User: The target is a tetratricopeptide repeat family protein from Phocaeicola. Its largely helical site mixes greasy side chains with charged ones. How does a binder cover the former without burying the latter unpartnered?

Target: MQADNQPIYTQLEGDILFAMKKYPEAYAAYEKVNQSSIASAATFYSAAKTKQLIEGTDMNEVIALMDSAVARFTKPYTSEAAPYFYERAEIKAQTGKYREAVIDYDTFYDAIGGRVTAAFYLQREQAEIQCKMYQQAINDINKAVEMTPEDVAMWVEKGSVHLRVGQHNEAIEALEKAISLDPKAAAAYRMLGYCQIQLKKQRSLCKFCQSKRTGR

Starting 90-residue minibinder: GMTAEELIEKLLKKAKESGMDFEEYIEFYKELGKIIYFAGSKEVFKLFVKVLAKEFREEGYDITEEEVEDDLLEAIEKEYEGFISDEDED

Predicted structure:
């Protein structure tokens, strides 16, 4: 009885309710914890994670809970703060706030001294594409393929980024690498074909311009 | 009053009464362990491990607290694998 009156055990009740997938009840428990003396970045994060699983949730309210979580830290941010910036970036990206998500991914990257996986570079690259930060996206996918040169999907994504910006020769290079790793990479063949068609069109226009200029 | 250990036992019993099969219960306790580890105190996590191991032994499983903890920590490590290189986490 006395244990269930303390905020730490209200938090535990919330944890159990969350694991039982009783999200509205879990959220109510975490909300009580967040009004108590034990409120922390972790308890605001628990509430945010729970709330986004409740049907009909306004995702701005979830972001506000993550704002409360990161507010527990001050610059310079370290590895302790980093996961909360990463999670807020994920939520912002899911909500379509891609520029804000990239800012939080950058904060995460700096907080851990750049010690990230290829998967992180891919994640940030996808958000950068959505907010038209194409050079940054190219830089990130290049780092991803450098770290995991055997990953077919990374080479396909590199081809895709170059294709999106009209860099057909660079896209062909990446797509040919993807095919060399997996000869059954259907997406790579489709994009390669598109690139080759666009290059033929460019060459044809160039020959027309040269013929017209020379009069032959 | 009720101790923290007794509260954990009571809450787990209520969860089990929801009718989980074996695979559902494994999924449940691993998810719960991850939640407690990230959000709770190390003391609450250790109590959870102790209660869970006691519960399995009462059901006839030959398992130690260390084995339960190692299983939970493995699940927790998989949760982290997606975004941070921890080669320098010695």
């Amino acid at each position: 009885m006395q244990a269930d009156n303390q905020p730490i055990y209200t938090q535990l009740e919330g944890d159990i309710l969350f694991a039982m997938k009783k999200y509205p009840e879990a959220y109510a428990a975490y909300e009580k914890v967040n009004q108590s003396s034990i409120a922390s970045a972790a308890t605001f994060y628990s509430a945010a994670k729970t709330k986004q699983l409740i049907e009909g949730t306004d995702m701005n309210e979830v972001i506000a809970l993550m704002d409360s979580a990161v507010a527990r830290f001050t610059k310079p941010y370290t590895s302790e703060a980093a996961p909360y910036f990463y999670e807020r970036a994920e939520i912002k990206a899911q909500t379509g706030k891609y520029r804000e998500a990239v800012i939080d991914y950058d904060t995460f990257y700096d907080a851990i001294g750049g010690r990230v996986t290829a998967a992180f570079y891919l994640q940030r690259e996808q958000a950068e594409i959505q907010c038209k930060m194409y050079q940054q996206a190219i830089n990130d996918i290049n780092k991803a393929v450098e770290m995991t040169p055997e990953d077919v999907a990374m080479w396909v994504e590199k081809g895709s980024v170059h294709l999106r910006v009209g860099q057909h020769n660079e896209a062909i290079e990446a797509l040919e690498k993807a095919i060399s790793l997996d000869p059954k990479a259907a997406a790579a063949y489709r994009m390669l074909g598109y690139c080759q068609i666009q290059l033929k069109k460019q060459r044809s226009l160039c020959k027309f311009c040269q013929s017209k200029r020379t009069g032959r | 009053g009720m101790t923290a250990e007794e509260l954990i036992e009571k809450l787990l019993k209520k969860a089990k009464e929801s009718g989980m099969d074996f695979e559902e219960y494994i999924e449940f306790y691993k998810e719960l362990g991850k939640i407690i580890y990230f959000a709770g105190s190390k003391e609450v996590f250790k109590l959870f491990v102790k209660v869970l191991a006691k519960e399995f032994r009462e059901e006839g499983y030959d398992i130690t607290e260390e084995e339960v903890e190692d299983d939970l920590l493995e699940a927790i490590e998989k949760e982290y694998e997606g975004f941070i290189s921890d080669e320098d986490e010695d």

Reply: That depends on where each side chain lands, so each mutant is compared with the parent sequence, the best design up to that point. All structures and outcomes here are computed, and none is measured.

User: Evaluate the effect of A39G and V44F on affinity.

Reply: No discernible effect is predicted, so the parent sequence stays. In binder helix 3, Phe44 keeps valine's contact with target Ile8 and adds Tyr9. In helix 2, Gly39 still grazes target Gln11 but no longer Ala42. The extra aromatic surface brings no net gain in this pairing.

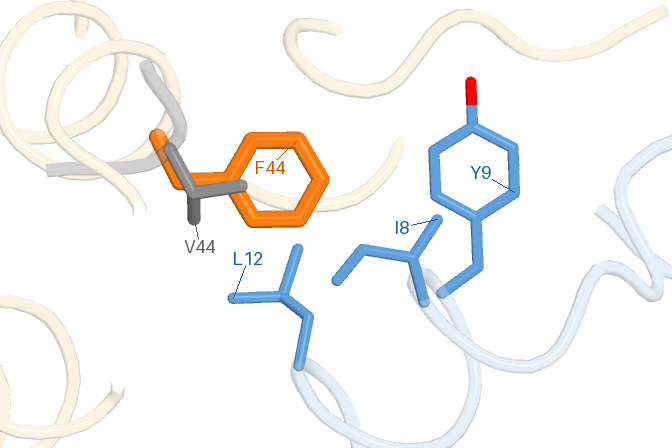
V44F beside target Ile8, Tyr9 and Leu12, with the old side chain gray, the new one orange and target residues blue. Only one of the repeated predictions is pictured each time, with dashes for its possible hydrogen bonds; only those that persist from model to model count as bonds in the text.

User: Would E31D and E79N raise or lower binding?

Reply: Neither; predicted binding is about the same, and neither swap is kept. The shorter acid at 31, in helix 2, brushes target Ala19 and Lys21 instead of Phe18. Binder position 79, in helix 4, makes no lasting contact either way.

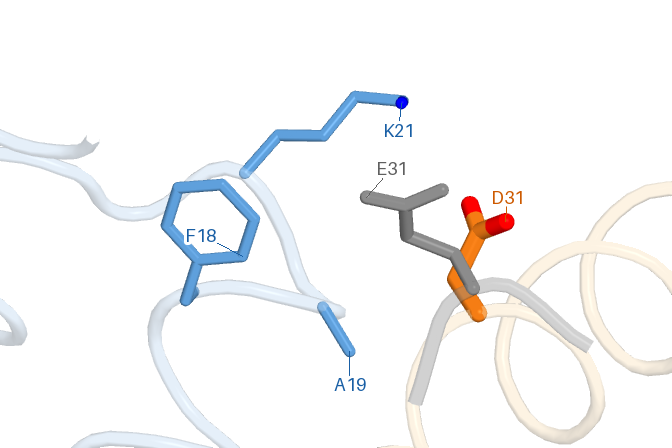
E31D with target Phe18, Ala19 and Lys21.

User: Should I worry that F28V and G82K might wreck binding?

Reply: Yes, binding is predicted to worsen, and the mutant is dropped. In the parent sequence, Phe28 in helix 2 rests on target Ala19 and Met20, while the backbone of Gly82 in helix 4 hydrogen-bonds to target Thr117. The mutant has no reliable placement, so contacts cannot explain the loss.

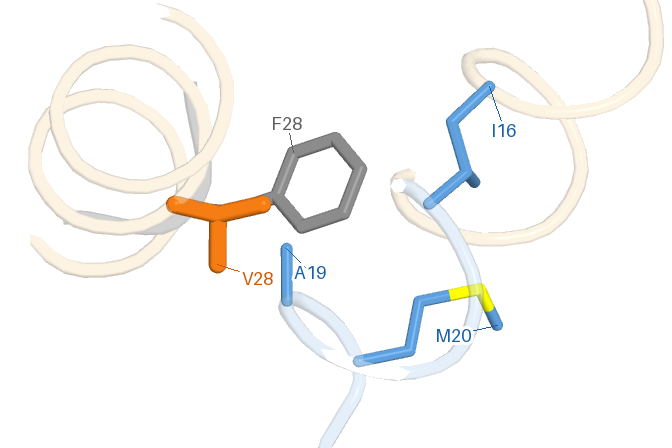
F28V with target Ile16, Ala19 and Met20.

User: Evaluate G40Y together with G82K.

Reply: Predicted affinity increases greatly, making this the parent sequence. Binder Gly40, in a loop, has no stable contact. Tyr40 lies against target Ile8, Gln11 and Asp15, hydrogen-bonding to the last two and to the Leu12 backbone. Binder Lys82 keeps the backbone bond to target Thr117, and binder Glu27 gains a salt bridge with target Lys21. Tyrosine plausibly suits this mixed patch by offering both a ring and a hydroxyl, though its effect is not isolated.

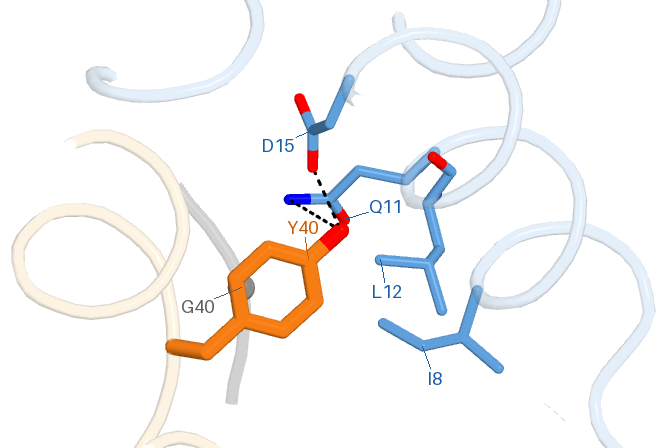
G40Y with target Ile8, Gln11, Leu12 and Asp15.

User: Relative to that parent sequence, would A39P and F83L raise or lower binding?

Reply: They are expected to lower it sharply, and both are dropped. Binder Ala39 only skims the target, but Phe83 in helix 4 sits against target Tyr86, Ala119 and Phe120, with a backbone bond to Thr117. No trustworthy complex emerges. Proline may distort helix 2, or leucine may cover too little surface.

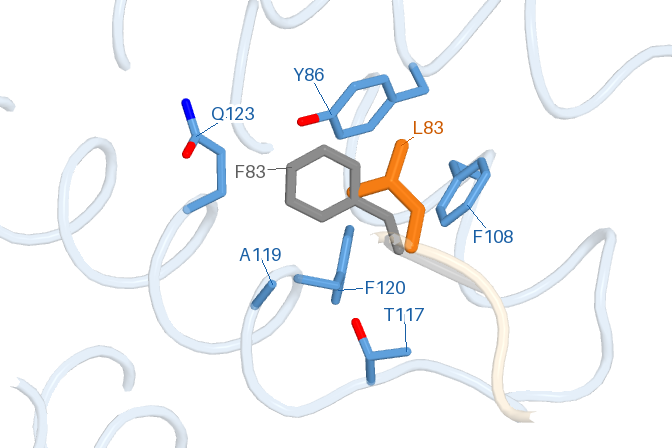
F83L with target residues including Tyr86, Thr117, Ala119 and Phe120.

User: Should I be concerned about G1S and I8V?

Reply: No, they seem to leave predicted binding alone, and the parent sequence stands. At the binder's tip, Ser1 loses glycine's faint contact with target Gln2 and Asp4. In helix 1, Val8 grazes target Leu12 just as isoleucine does.

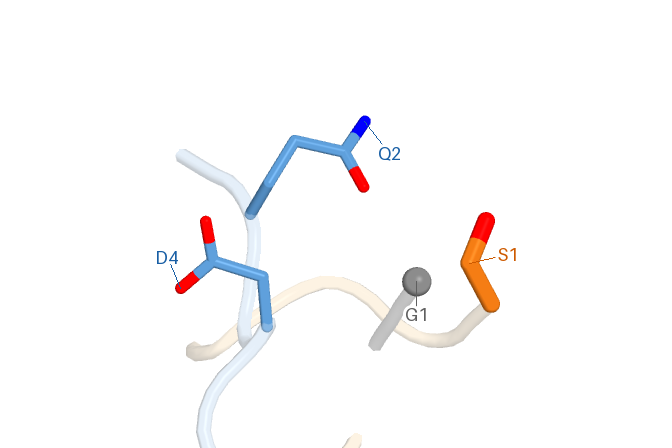
G1S with target Gln2 and Asp4.

User: What do L32F and I36V do to affinity?

Reply: Predicted affinity decreases steeply, so neither is kept. In binder helix 2, Leu32 presses on target Asp15 and Ile16, and Ile36 lightly meets target Leu12. Enlarging one while trimming the other may upset the helix's fit, but the mutant cannot be placed confidently enough to tell.

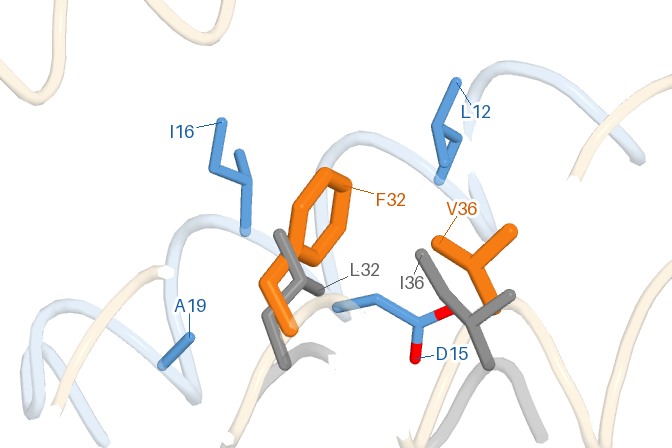
L32F and I36V with target Leu12, Asp15, Ile16 and Ala19.

User: Would L32F with A39F raise or lower binding?

Reply: Lower it, by prediction, so the parent sequence remains. Binder Phe32 keeps leucine's contacts with target Asp15 and Ile16. Binder Phe39 reaches further than alanine, onto target Ala42 and Tyr45, yet binder Phe83 loses its backbone bond to target Thr117. Both mutants carrying L32F fare worse, which casts suspicion on that ring without isolating it.

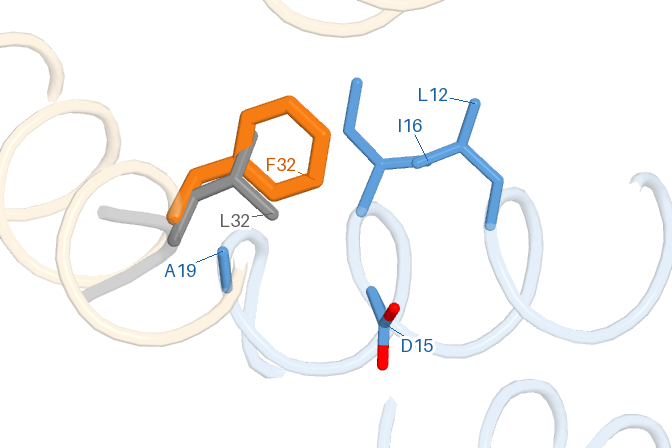
L32F with target Leu12, Asp15, Ile16 and Ala19.

User: Should I worry about T3S and A39H?

Reply: No, they are predicted to enhance binding, and both join the parent sequence. Binder Ser3, in the opening loop, gives up threonine's glancing contacts with the target's first residues. Binder His39 settles on target Ala42 and Tyr45, where alanine only grazes Gln11 and Ala42. A compact, polar ring may fill that space well.

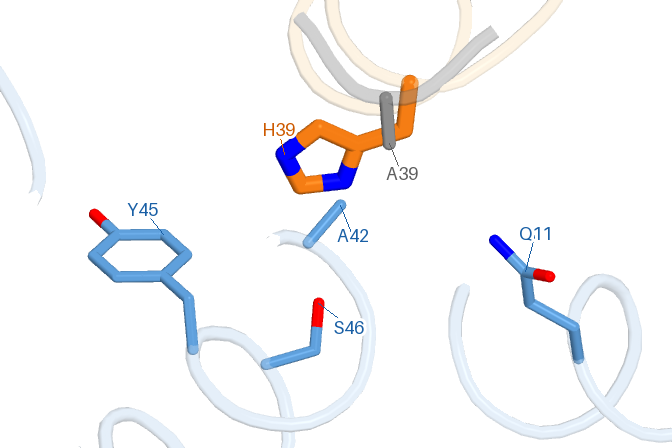
A39H with target Gln11, Ala42, Tyr45 and Ser46.

User: Evaluate F28V, L32A and F83Y together.

Reply: Computed affinity decreases greatly, and the mutant is discarded. Binder Val28 retains target Ala19 and Met20 but loses Ile16. Binder Ala32 lets go of target Asp15 and Ile16, merely brushing Ala19. Binder Tyr83 holds none of phenylalanine's contacts. Shrinking two neighboring hydrophobic side chains may loosen the grip around target Ile16 and shift the binder.

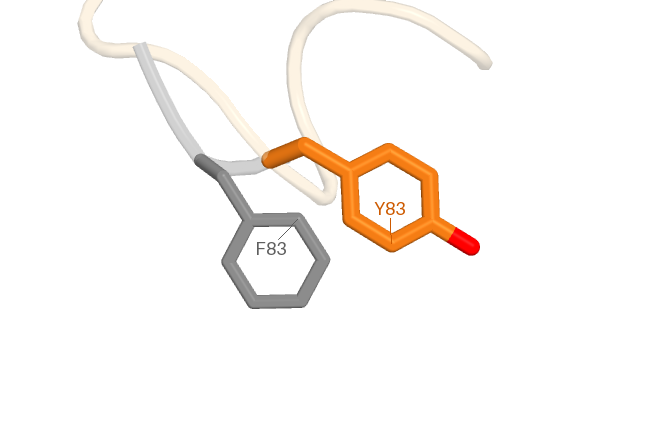
F83Y, with the old binder laid onto the new pose and no target residue close enough to draw.

User: Would A4M, F28V and F83Y raise or lower binding?

Reply: Raise it, the prediction says, and all three carry forward. In helix 1, Met4 reaches target Ile8 and Tyr9, where alanine has no steady hold. Binder Val28 again loses target Ile16. Binder Tyr83 keeps target Tyr86 and the Thr117 backbone bond, trades Ala119 and Phe120 for Phe108, and hydrogen-bonds to Glu87, a natural partner for a hydroxyl. The previous mutant shares F28V and F83Y, so the difference lies in keeping Leu32, adding Met4, or both.

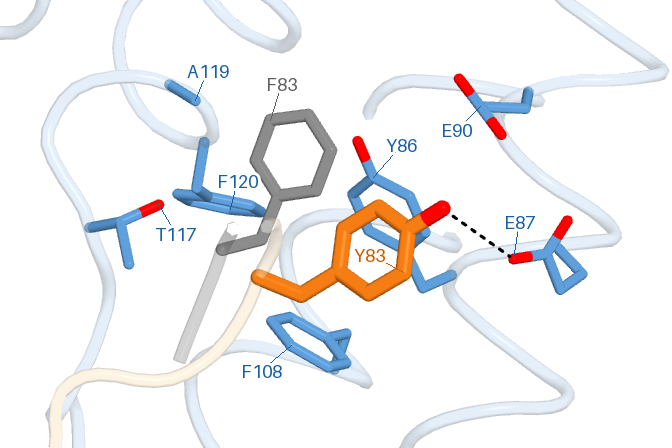
F83Y with target residues including Tyr86, Glu87, Phe108 and Thr117.

User: Is there reason to fear L7F and I84F?

Reply: No, binding is expected to improve, and this becomes the parent sequence. In helix 1, Phe7 adds target Glu13 to leucine's contacts with Tyr9 and Leu12. In the binder's tail loop, Phe84 keeps target Ile112 and adds Ser79. Binder Met4 also gains a backbone hydrogen bond to target Tyr9. The broader rings probably cover more surface, though their contributions cannot be separated.

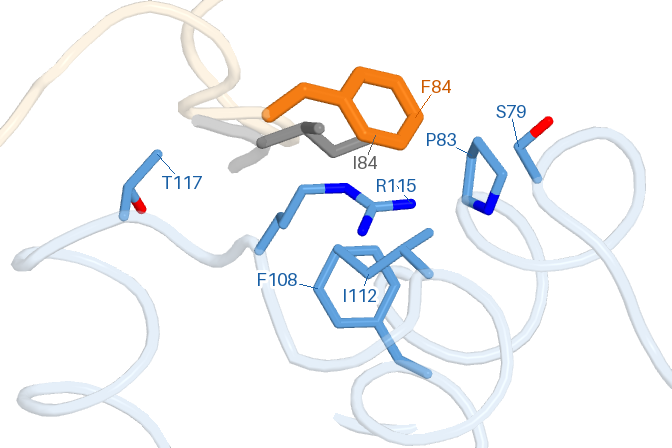
I84F with target residues including Ser79, Phe108 and Ile112.

User: Evaluate the effect of M2K, S18I and F84E.

Reply: Predicted affinity decreases sharply, and none is kept. In the opening loop, Lys2 loses methionine's backbone bonds to target Asp4 and Tyr9. Ile18 in helix 1 firms up serine's light contact with target Met20. Binder Glu84 only skims target Ile112 and Thr117, giving up the ring's packing. A charge beside greasy Ile112 is plausibly costly, but so are the lost bonds.

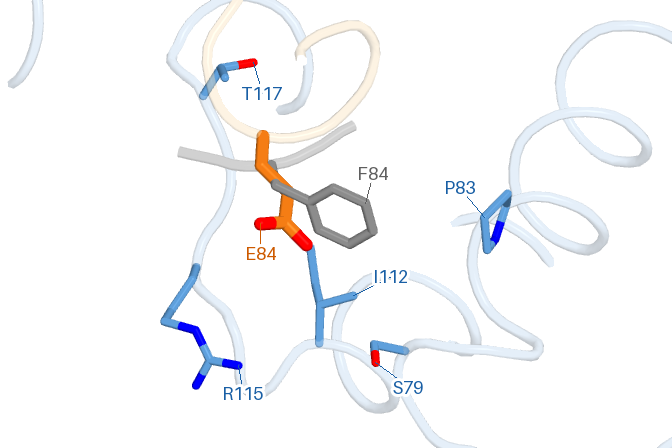
F84E with target residues including Ser79, Ile112 and Thr117.

User: Would I8L and S85P raise or lower binding?

Reply: Neither; modelled binding hardly moves, so the parent sequence stays. Binder Leu8 reaches target Leu12, which isoleucine no longer holds. In the tail, Pro85 lies on target Arg115, Val116 and Thr117 but loses serine's backbone bond to Arg115, consistent with proline lacking an amide hydrogen. Binder Lys82 gains a salt bridge with target Glu90. Gains and losses may cancel.

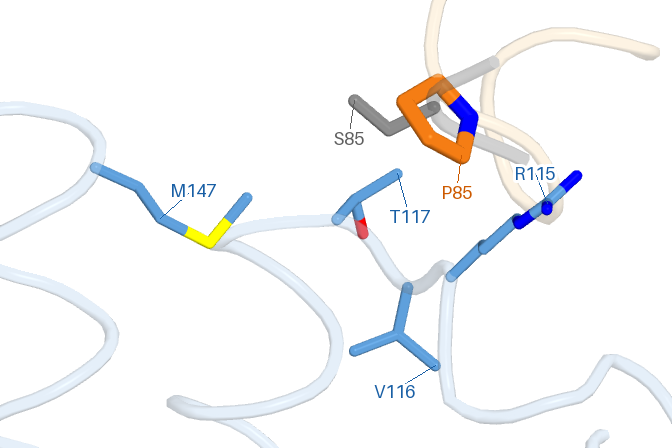
S85P with target Arg115, Val116, Thr117 and Met147.

User: Should I worry about E9D with S85P?

Reply: No, predicted binding is about unchanged, and neither is adopted. Position 9 in binder helix 1 has no persistent target contact with either acid. Pro85 again trades a backbone bond for packing, and the same salt bridge appears.

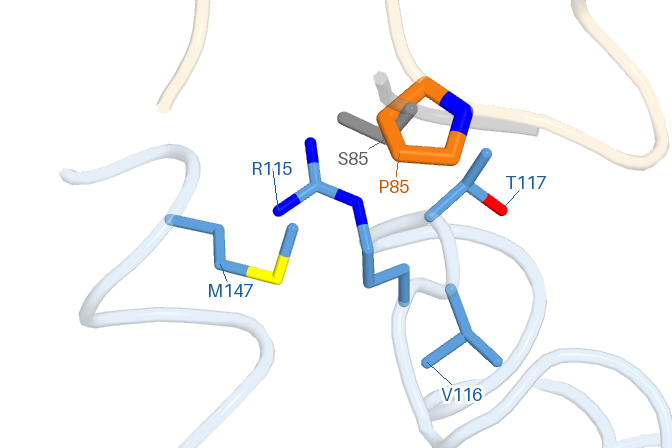
S85P beside target Arg115, Val116, Thr117 and Met147.

User: Which design is best overall, and what does this target want?

Reply: The best carries T3S, A4M, L7F, F28V, A39H, G40Y, G82K, F83Y and I84F. It is predicted to bind far better than the start, with a confidently modelled interface.

Final sequence: GMSMEEFIEKLLKKAKESGMDFEEYIEVYKELGKIIYFHYSKEVFKLFVKVLAKEFREEGYDITEEEVEDDLLEAIEKEYEKYFSDEDED

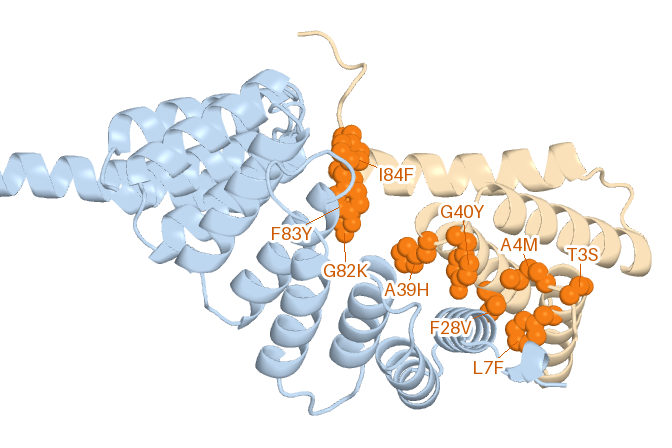
The final complex, with the target pale blue, the binder pale orange and side chains that differ from the start as orange spheres.

The predictions favor hydrophobic cover along the target helix from Ile8 to Met20, supplied by binder Met4, Phe7, Leu11, Leu32 and Ile35, with valine tolerated at 28. They favor polar rings where the surface is mixed: binder Tyr40 bonding to target Gln11 and Asp15, and binder His39 against target Ala42.

At the second patch, they favor binder Tyr83 on target Tyr86 and Phe108, with it and binder Lys82 partnering target Glu87, and binder Phe84 on target Ser79 and Ile112. Backbone hydrogen bonds from binder Met2 and Ser85 secure the two ends.

They disfavor mutants with alanine or phenylalanine at binder position 32, Pro39 with Leu83, or charges at 2 and 84. Because the swaps come in groups, these preferences are firmer for combinations than for single residues.